# A minibinder against a bacterial ATPase domain protein

The target is the histidine kinase/HSP90-like ATPase domain-containing protein of *Paenibacillus baekrokdamisoli*, possibly a single domain of it.

Target sequence: MEVNKIKECITQRYPKWNVYIEPSGRSVWVSMNDGGINFFEVEVREEGVGITRRREVEEIDFSGHDEAFKDLEETFIYIDKNLIMK

Starting minibinder: QATIEEILSRPEFQPAIEELLRKYKEVKRNSGNYAEINAVFREFGKVKRKIREEAGDYELPGIKNQ

The predicted pose of the binder on its target:
Amino acid sequence: MEVNKIKECITQRYPKWNVYIEPSGRSVWVSMNDGGINFFEVEVREEGVGITRRREVEEIDFSGHDEAFKDLEETFIYIDKNLIMK
Amino acid sequence: QATIEEILSRPEFQPAIEELLRKYKEVKRNSGNYAEINAVFREFGKVKRKIREEAGDYELPGIKNQ
């Protein structure tokens, strides 16, 4: 999926989120947050989508992802189910 | 094939990681507001992205690279 299409999909569903998108090798990397506690890293590849929730912890993890899905739609369902309301 | 641990020890990544960790601790100590924390998380994400590029075909959980 192309960068512009990914941006359109995300911003249509999360219009008030801060969204940053950058191509990175064979991935499209997405950083997105709701201005509060909900911060996700999303890595879009041809074979699937990886997602990591960033949390306030003492050490920062640079390893893989928390979950992976076949496409962005499944990823959005995951995000919506895991939103933390203040 | 280079491991994430090996890549993290390289001189091109170590200073950036150390600086980001210092900034993260400073932000948490001073204000801890979400705008500043999220900006630091975004910078950590940039480093993670570069590490995954350098490591090559890092697989997604339960999905094989093509």

All structures and outcomes here are computed predictions, and none has been confirmed by experiment.

## The binder's tail and its neighbours

The first variant, P61E, replaces a proline in the binder's C-terminal tail that rests on target His65 and Ala68. Under this swap, the predicted affinity moves upward. Glu61 keeps only the Ala68 contact, but binder Ile4 now reaches target Phe62, and binder Tyr24 engages target Glu56 and packs on Val57. Removing the rigid proline may let the binder settle differently. The variant becomes the parent, the best design so far and the basis for further swaps.

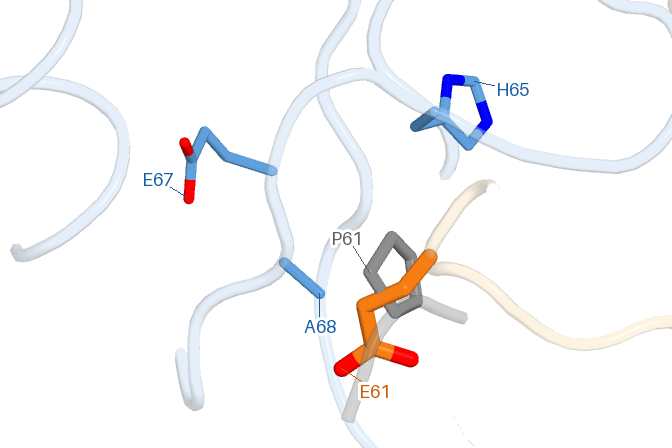
P61E beside target His65, Glu67 and Ala68, with the old side chain gray, the new one orange and target residues blue. Only one of the repeated predictions is pictured each time, with dashes for its possible hydrogen bonds; the text counts only contacts that most of the models share.

L21V+D57R alters a helix 2 leucine lying against target Val57 and a tail aspartate salt-bridged to target Arg26. By the model's reckoning, this is a weaker binder than the parent. Val21 only grazes its partner and the salt bridge disappears; either loss could be responsible.

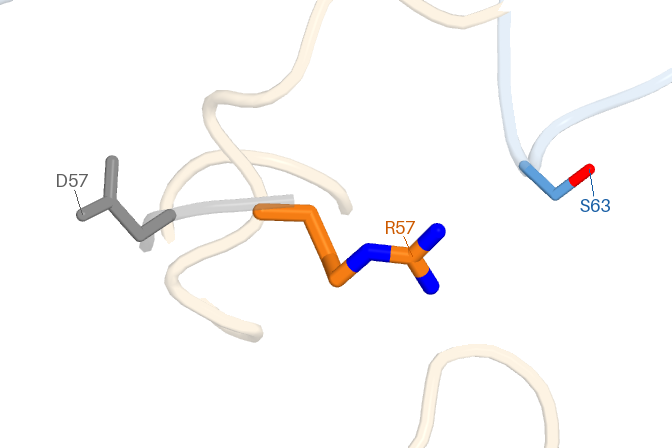
D57R near target Ser63, with the old binder overlaid on the new pose.

R52Y+E59M changes a helix 3 arginine that lies on target Trp29 and pairs with Glu43, plus a tail glutamate that brushes target Ser63. Built from the parent, it is predicted to be much the weaker binder. Tyr52 hydrogen-bonds to the target backbone from Phe62 to Gly64, and Met59 finds Trp29 and His65. These gains may not repay the lost charge pair.

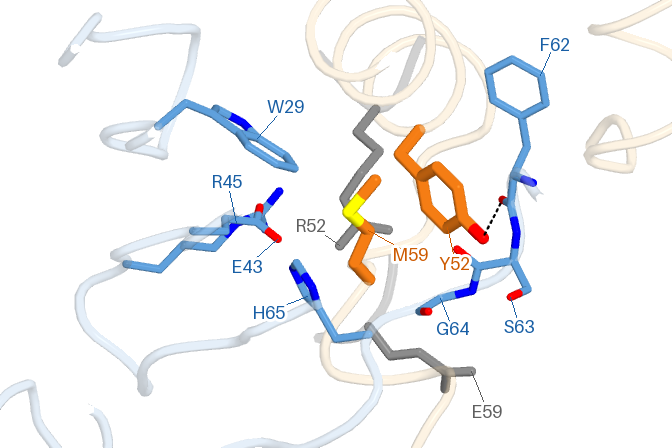
R52Y+E59M among target Trp29, Glu43, Arg45 and Phe62 to His65.

In N38V+L60R, the helix 3 asparagine hydrogen-bonds to target Asn33 and the Gly36 backbone, while the tail leucine lies across target Glu43, Arg45 and Gly48 to Gly50. The variant is predicted to associate far less readily than the parent, and no reliable pose emerges. Valine lacks side-chain hydrogen bonding, and arginine brings charge to a leucine's site, so both are plausible causes.

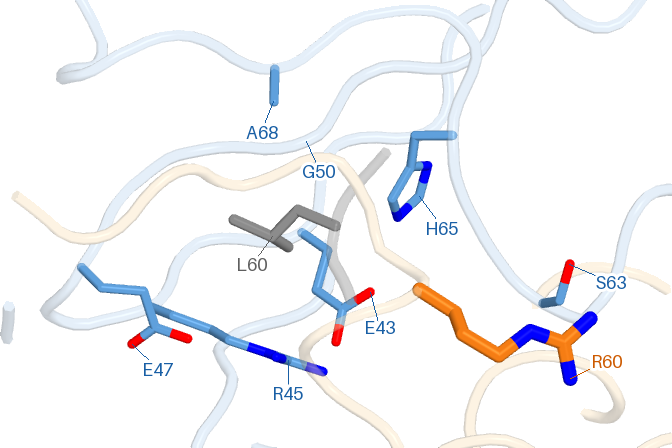
L60R overlaid on the earlier pose, near target Glu43, Arg45, Gly50 and His65.

## The faces of helices 2 and 3

L21F+K48N enlarges the leucine beside target Val57 and shortens a helix 3 lysine that spans target Trp29 and Phe62, bonding to the Asp61 and Gly64 backbones. Under these swaps, modelled affinity falls. Phe21 packs on target Ile60, and Asn48 retains only Phe62. Asparagine is probably too short to replace the lysine, although the phenylalanine may share the blame.

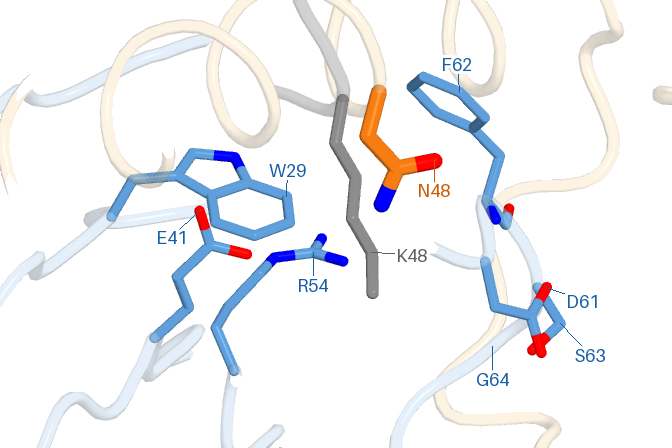
K48N with target Trp29, Asp61, Phe62 and Gly64.

Y34K+F41N removes two helix 3 rings, one on target Gly36 and Ile37, the other against target Phe39 and Arg54 to Val57. The model rates this a far weaker binder than the parent and cannot place it with confidence. Losing the broad nonpolar surface of Phe41 is a likely cause, though the swaps are not separated.

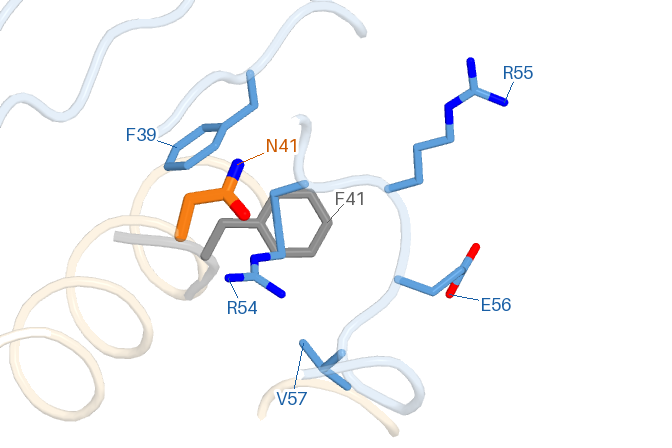
F41N overlaid on the earlier pose, beside target Phe39 and Arg54 to Val57.

F44W+E53H also falls in helix 3, where Phe44 touches target Val57 and Ile60, and Glu53 hydrogen-bonds to target Ser24. Toward the target, it is predicted to be much weaker than its parent. Trp44 reaches target Ile60 and Phe62, but His53 has no lasting partner, and binder Lys48 loses its backbone bonds. The larger ring may displace that target loop.

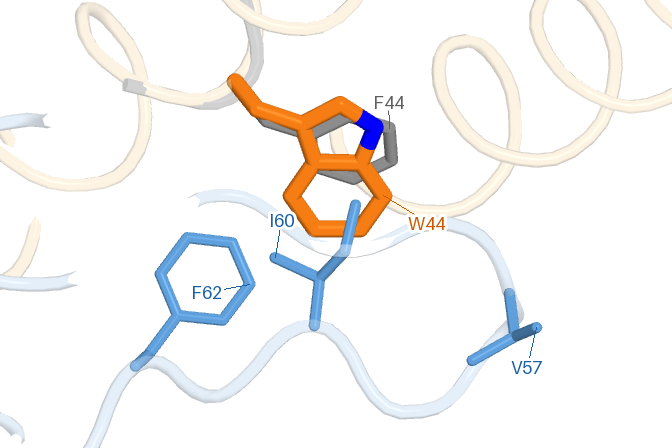
F44W against target Val57, Ile60 and Phe62.

N38W+R42W replaces the asparagine bonded to target Asn33 and Gly36, and a helix 3 arginine resting on target Tyr20 and Phe39. This variant is expected to associate far less readily than the parent. Trp38 spreads onto target Ile37 but gives up the Asn33 hydrogen bond, while Trp42 trades Phe39 for Ser31. Two bulky rings may fit this surface poorly despite touching it widely.

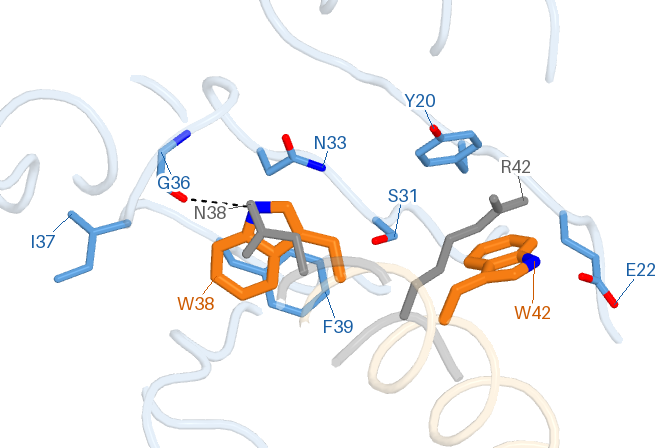
N38W+R42W with target Tyr20, Ser31, Asn33, Gly36, Ile37 and Phe39.

Y24R+E53R changes the helix 2 tyrosine that engages target Glu56 and Val57, and the glutamate bonded to target Ser24. Predicted affinity drops sharply, and the pose becomes uncertain. Both polar contacts are put at risk, but without a dependable structure the cause remains open.

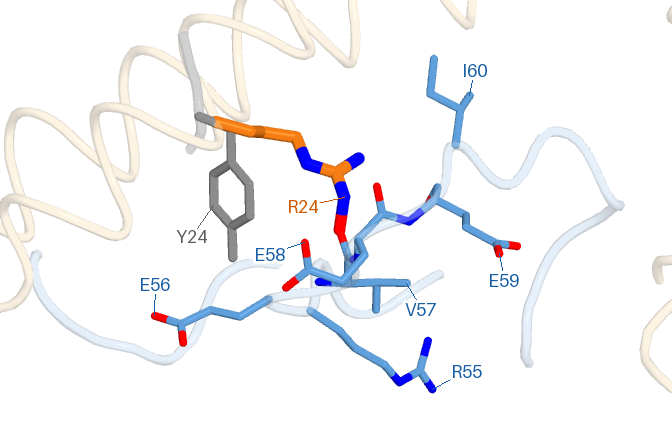
Y24R beside the target loop from Arg55 to Ile60.

## The edges of the interface

Y34R+L60I alters the binder tyrosine on target Gly36 and Ile37, and the tail leucine on the target strands around Arg45 and Val49. By the model's reckoning, it binds more strongly than the parent, which it replaces. Arg34 keeps both partners, binder Ile60 covers slightly less than leucine did, and binder Arg49 gains a hydrogen bond to target Ser24. This pair alone cannot show which swap helps.

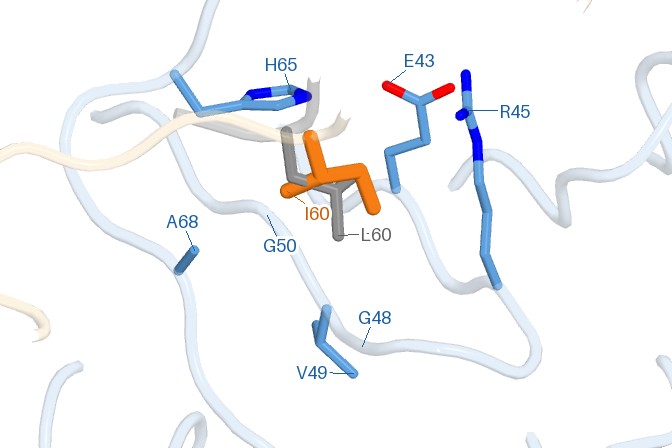
L60I with target Glu43, Arg45, Gly48 to Gly50 and His65.

R34Y restores tyrosine where the parent's arginine touches target Gly36 and Ile37. The variant is predicted to be the weaker binder. Tyrosine meets the same residues, so local contacts do not explain the difference, although the distant bond from binder Arg49 to target Ser24 disappears. In this background, arginine is preferred.

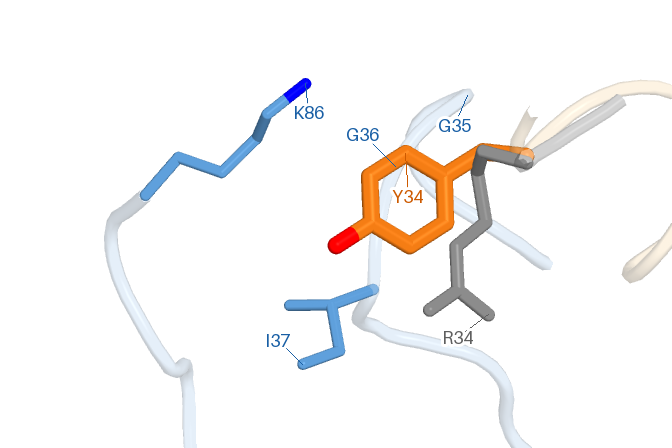
R34Y near target Gly35, Gly36, Ile37 and Lys86.

L21V+R34Y combines that reversion, beside target Gly36 and Ile37, with shortening binder Leu21, which has no stable target contact in this parent. The variant is predicted to associate far less readily. Val21 touches target Val57, and Tyr34 adds target Lys86. Since the decline exceeds that of R34Y alone, valine seems to carry its own cost, perhaps because it suits a helix less well than leucine.

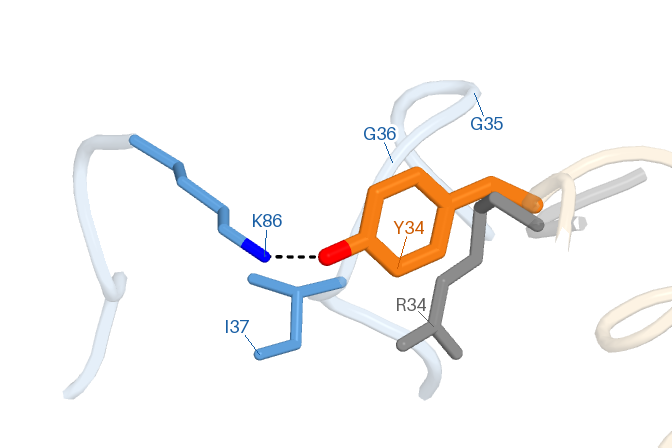
R34Y, within L21V+R34Y, near target Gly36, Ile37 and Lys86.

E59M changes a tail glutamate that only skims target Arg45. Under this swap, predicted affinity stays about level, and the parent is retained. Methionine makes the same marginal contact. That tolerance points to R52Y as the costly half of R52Y+E59M, albeit in a different parent.

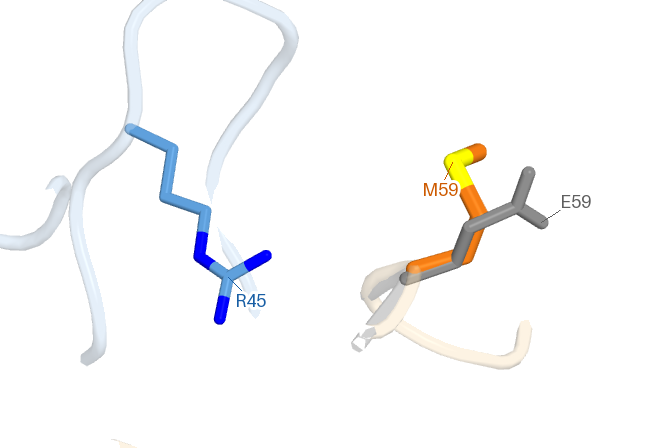
E59M beside target Arg45.

D57R reverses the charge of the tail aspartate paired with target Arg26. The model judges it a weaker binder than the parent. Arg57 finds no consistent partner, and neighbouring binder Tyr58 loses its backbone bond to target Arg45. A positive charge probably sits poorly near these two target arginines.

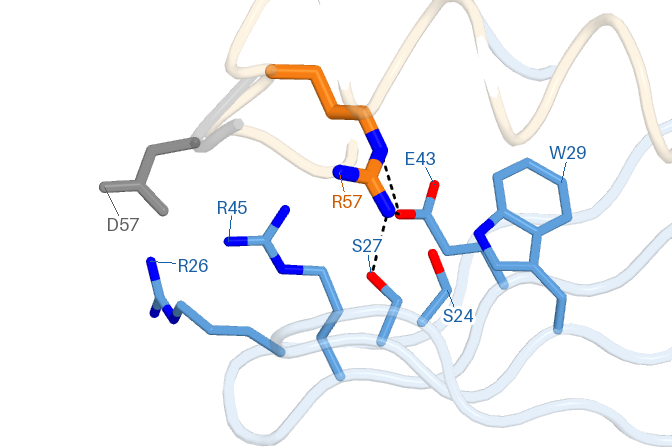
D57R with target Ser24, Arg26, Trp29 and Arg45.

## Around the target's Phe62 loop and Arg45 strand

R34Y+F44I changes the arginine on target Gly36 and Ile37, and the helix 3 phenylalanine that now touches only target Ile60. The variant is predicted to be the stronger binder and becomes the parent. Ile44 contacts both target Ile60 and Phe62, and binder Leu20 and Leu21 close onto Phe62 as well. Because R34Y alone is unfavourable, the gain appears to come from F44I. The smaller side chain may give the target's ring room to nestle between the helices, room that tryptophan would deny.

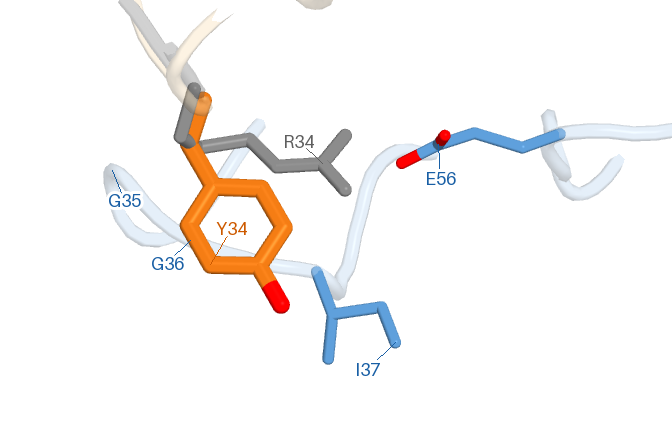
R34Y, within R34Y+F44I, near target Gly36, Ile37 and Glu56.

D57R+K64R swaps two tail residues, neither in regular contact with the target in the new parent. It is expected to associate far less readily. Arg57 remains unengaged, Arg64 brushes target Glu67, and binder Arg49 loses its Ser24 bond. The result agrees with D57R alone, but local contacts do not account for its size.

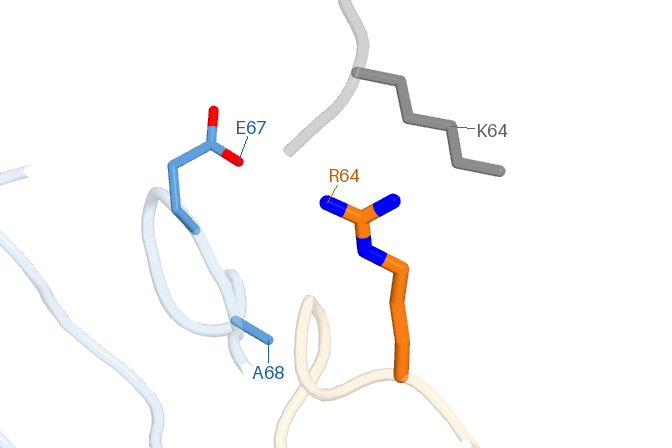
K64R near target Glu67 and Ala68, with the old binder overlaid on the new pose.

K28E+Y58D replaces a helix 2 lysine at the fringe of target Glu56 to Glu58, and a tail tyrosine that both packs and hydrogen-bonds against target Glu43 and Arg45. Modelled affinity falls steeply. Asp58 forms salt bridges with target Arg26 and Arg45, yet the pose shifts and binder Leu8 and Ile17 leave target Phe62. The new charge pairs may not replace the ring, and Glu28 may be repelled by the acidic loop.

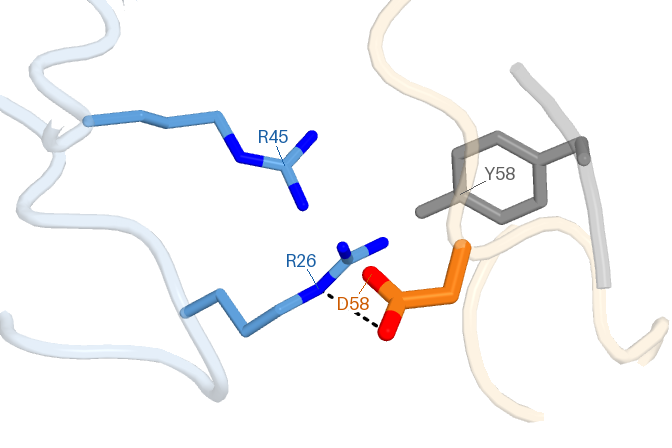
Y58D with target Arg26 and Arg45, with the old binder overlaid on the new pose.

E53G+I60V trims the binder glutamate bonded to target Ser24 and the tail isoleucine lying on target Glu43, Arg45, Gly48 and Val49. By the model's reckoning, it is far weaker than the parent. Gly53 scarcely reaches Ser24, and Val60 no longer holds the target. Glycine may also loosen the end of helix 3, so either swap could unseat the tail.

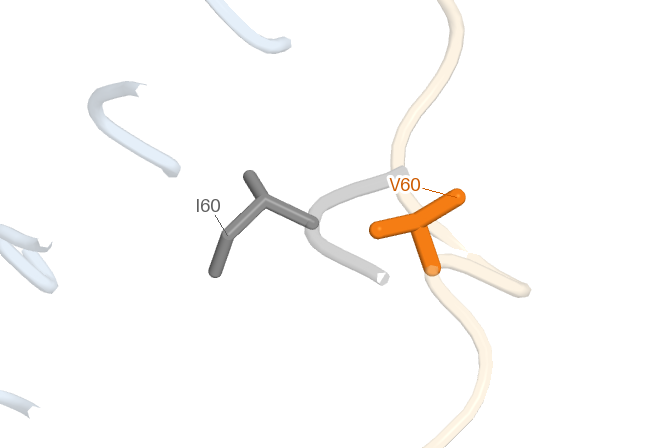
I60V, with the old binder overlaid on the new pose and no target residue close enough to draw.

L8M+L21F changes a helix 1 leucine on target Phe62 and Ser63, and the helix 2 leucine on target Ile60 and Phe62. It is predicted to be much the weaker binder. Met8 keeps only Phe62, Phe21 keeps only Ile60, and binder Ile37 and Phe41 lose target Glu56. The new shapes probably disturb the fit around this loop.

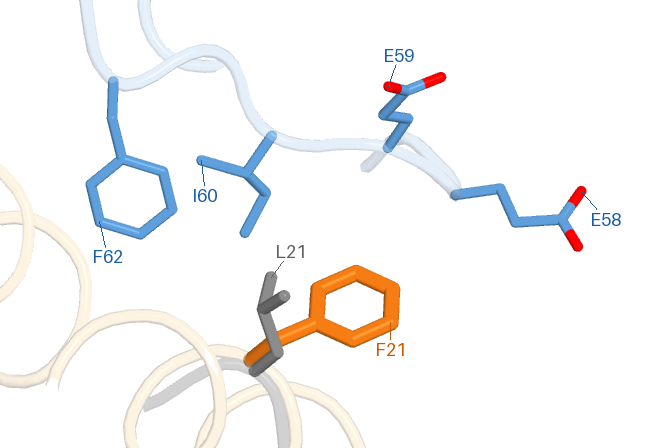
L21F with target Glu58, Glu59, Ile60 and Phe62.

## What the target asks of a binder

The best design is the R34Y+F44I variant, which differs from the start by F44I+L60I+P61E. It is predicted to bind far better than the start, with a confidently modelled interface.

Final sequence: QATIEEILSRPEFQPAIEELLRKYKEVKRNSGNYAEINAVFREIGKVKRKIREEAGDYEIEGIKNQ

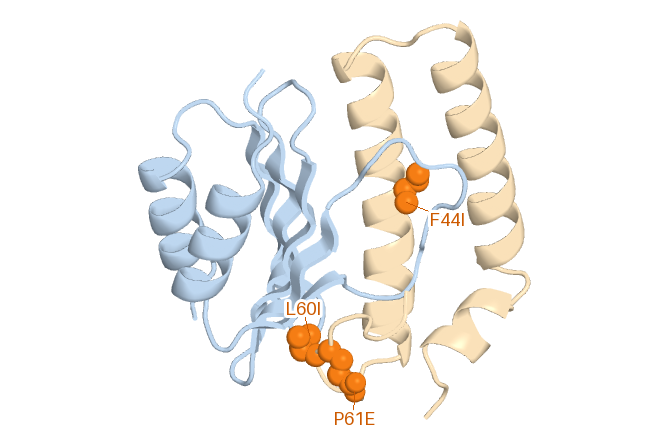
The final complex, with the target pale blue, the binder pale orange and side chains that differ from the start as orange spheres.

The predictions favor a close-fitting aliphatic pocket for target Phe62, formed by binder Leu8, Ile17, Leu20, Leu21, Ile44 and Val47. Isoleucine is preferred to phenylalanine at binder position 44, and leucine is the safest choice at 21. Nearby, binder Tyr24 and Phe41 lay aromatic rings against the target loop around Glu56 and Val57.

Along helix 3, the favored design uses long basic side chains that both pack on target Trp29 and pair with acids: Lys48 with Glu41, Arg49 with Glu22, and Arg52 with Glu43. Binder Asn38 and Glu53 supply hydrogen bonds to target Gly36 and Ser24. In the tail, the predictions favor Tyr58 and a leucine or isoleucine at 60 against target Glu43 and Arg45, with glutamate rather than proline at 61. Binder position 59 tolerates methionine, and 34 accepts arginine or tyrosine, with arginine ahead in the one direct comparison.

The clearest thing to avoid is arginine at binder position 57. The predictions also disfavor tryptophans along helix 3 and the loss of aromatic or hydrogen-bonding anchors, although that evidence comes from paired swaps and applies less surely to any single position.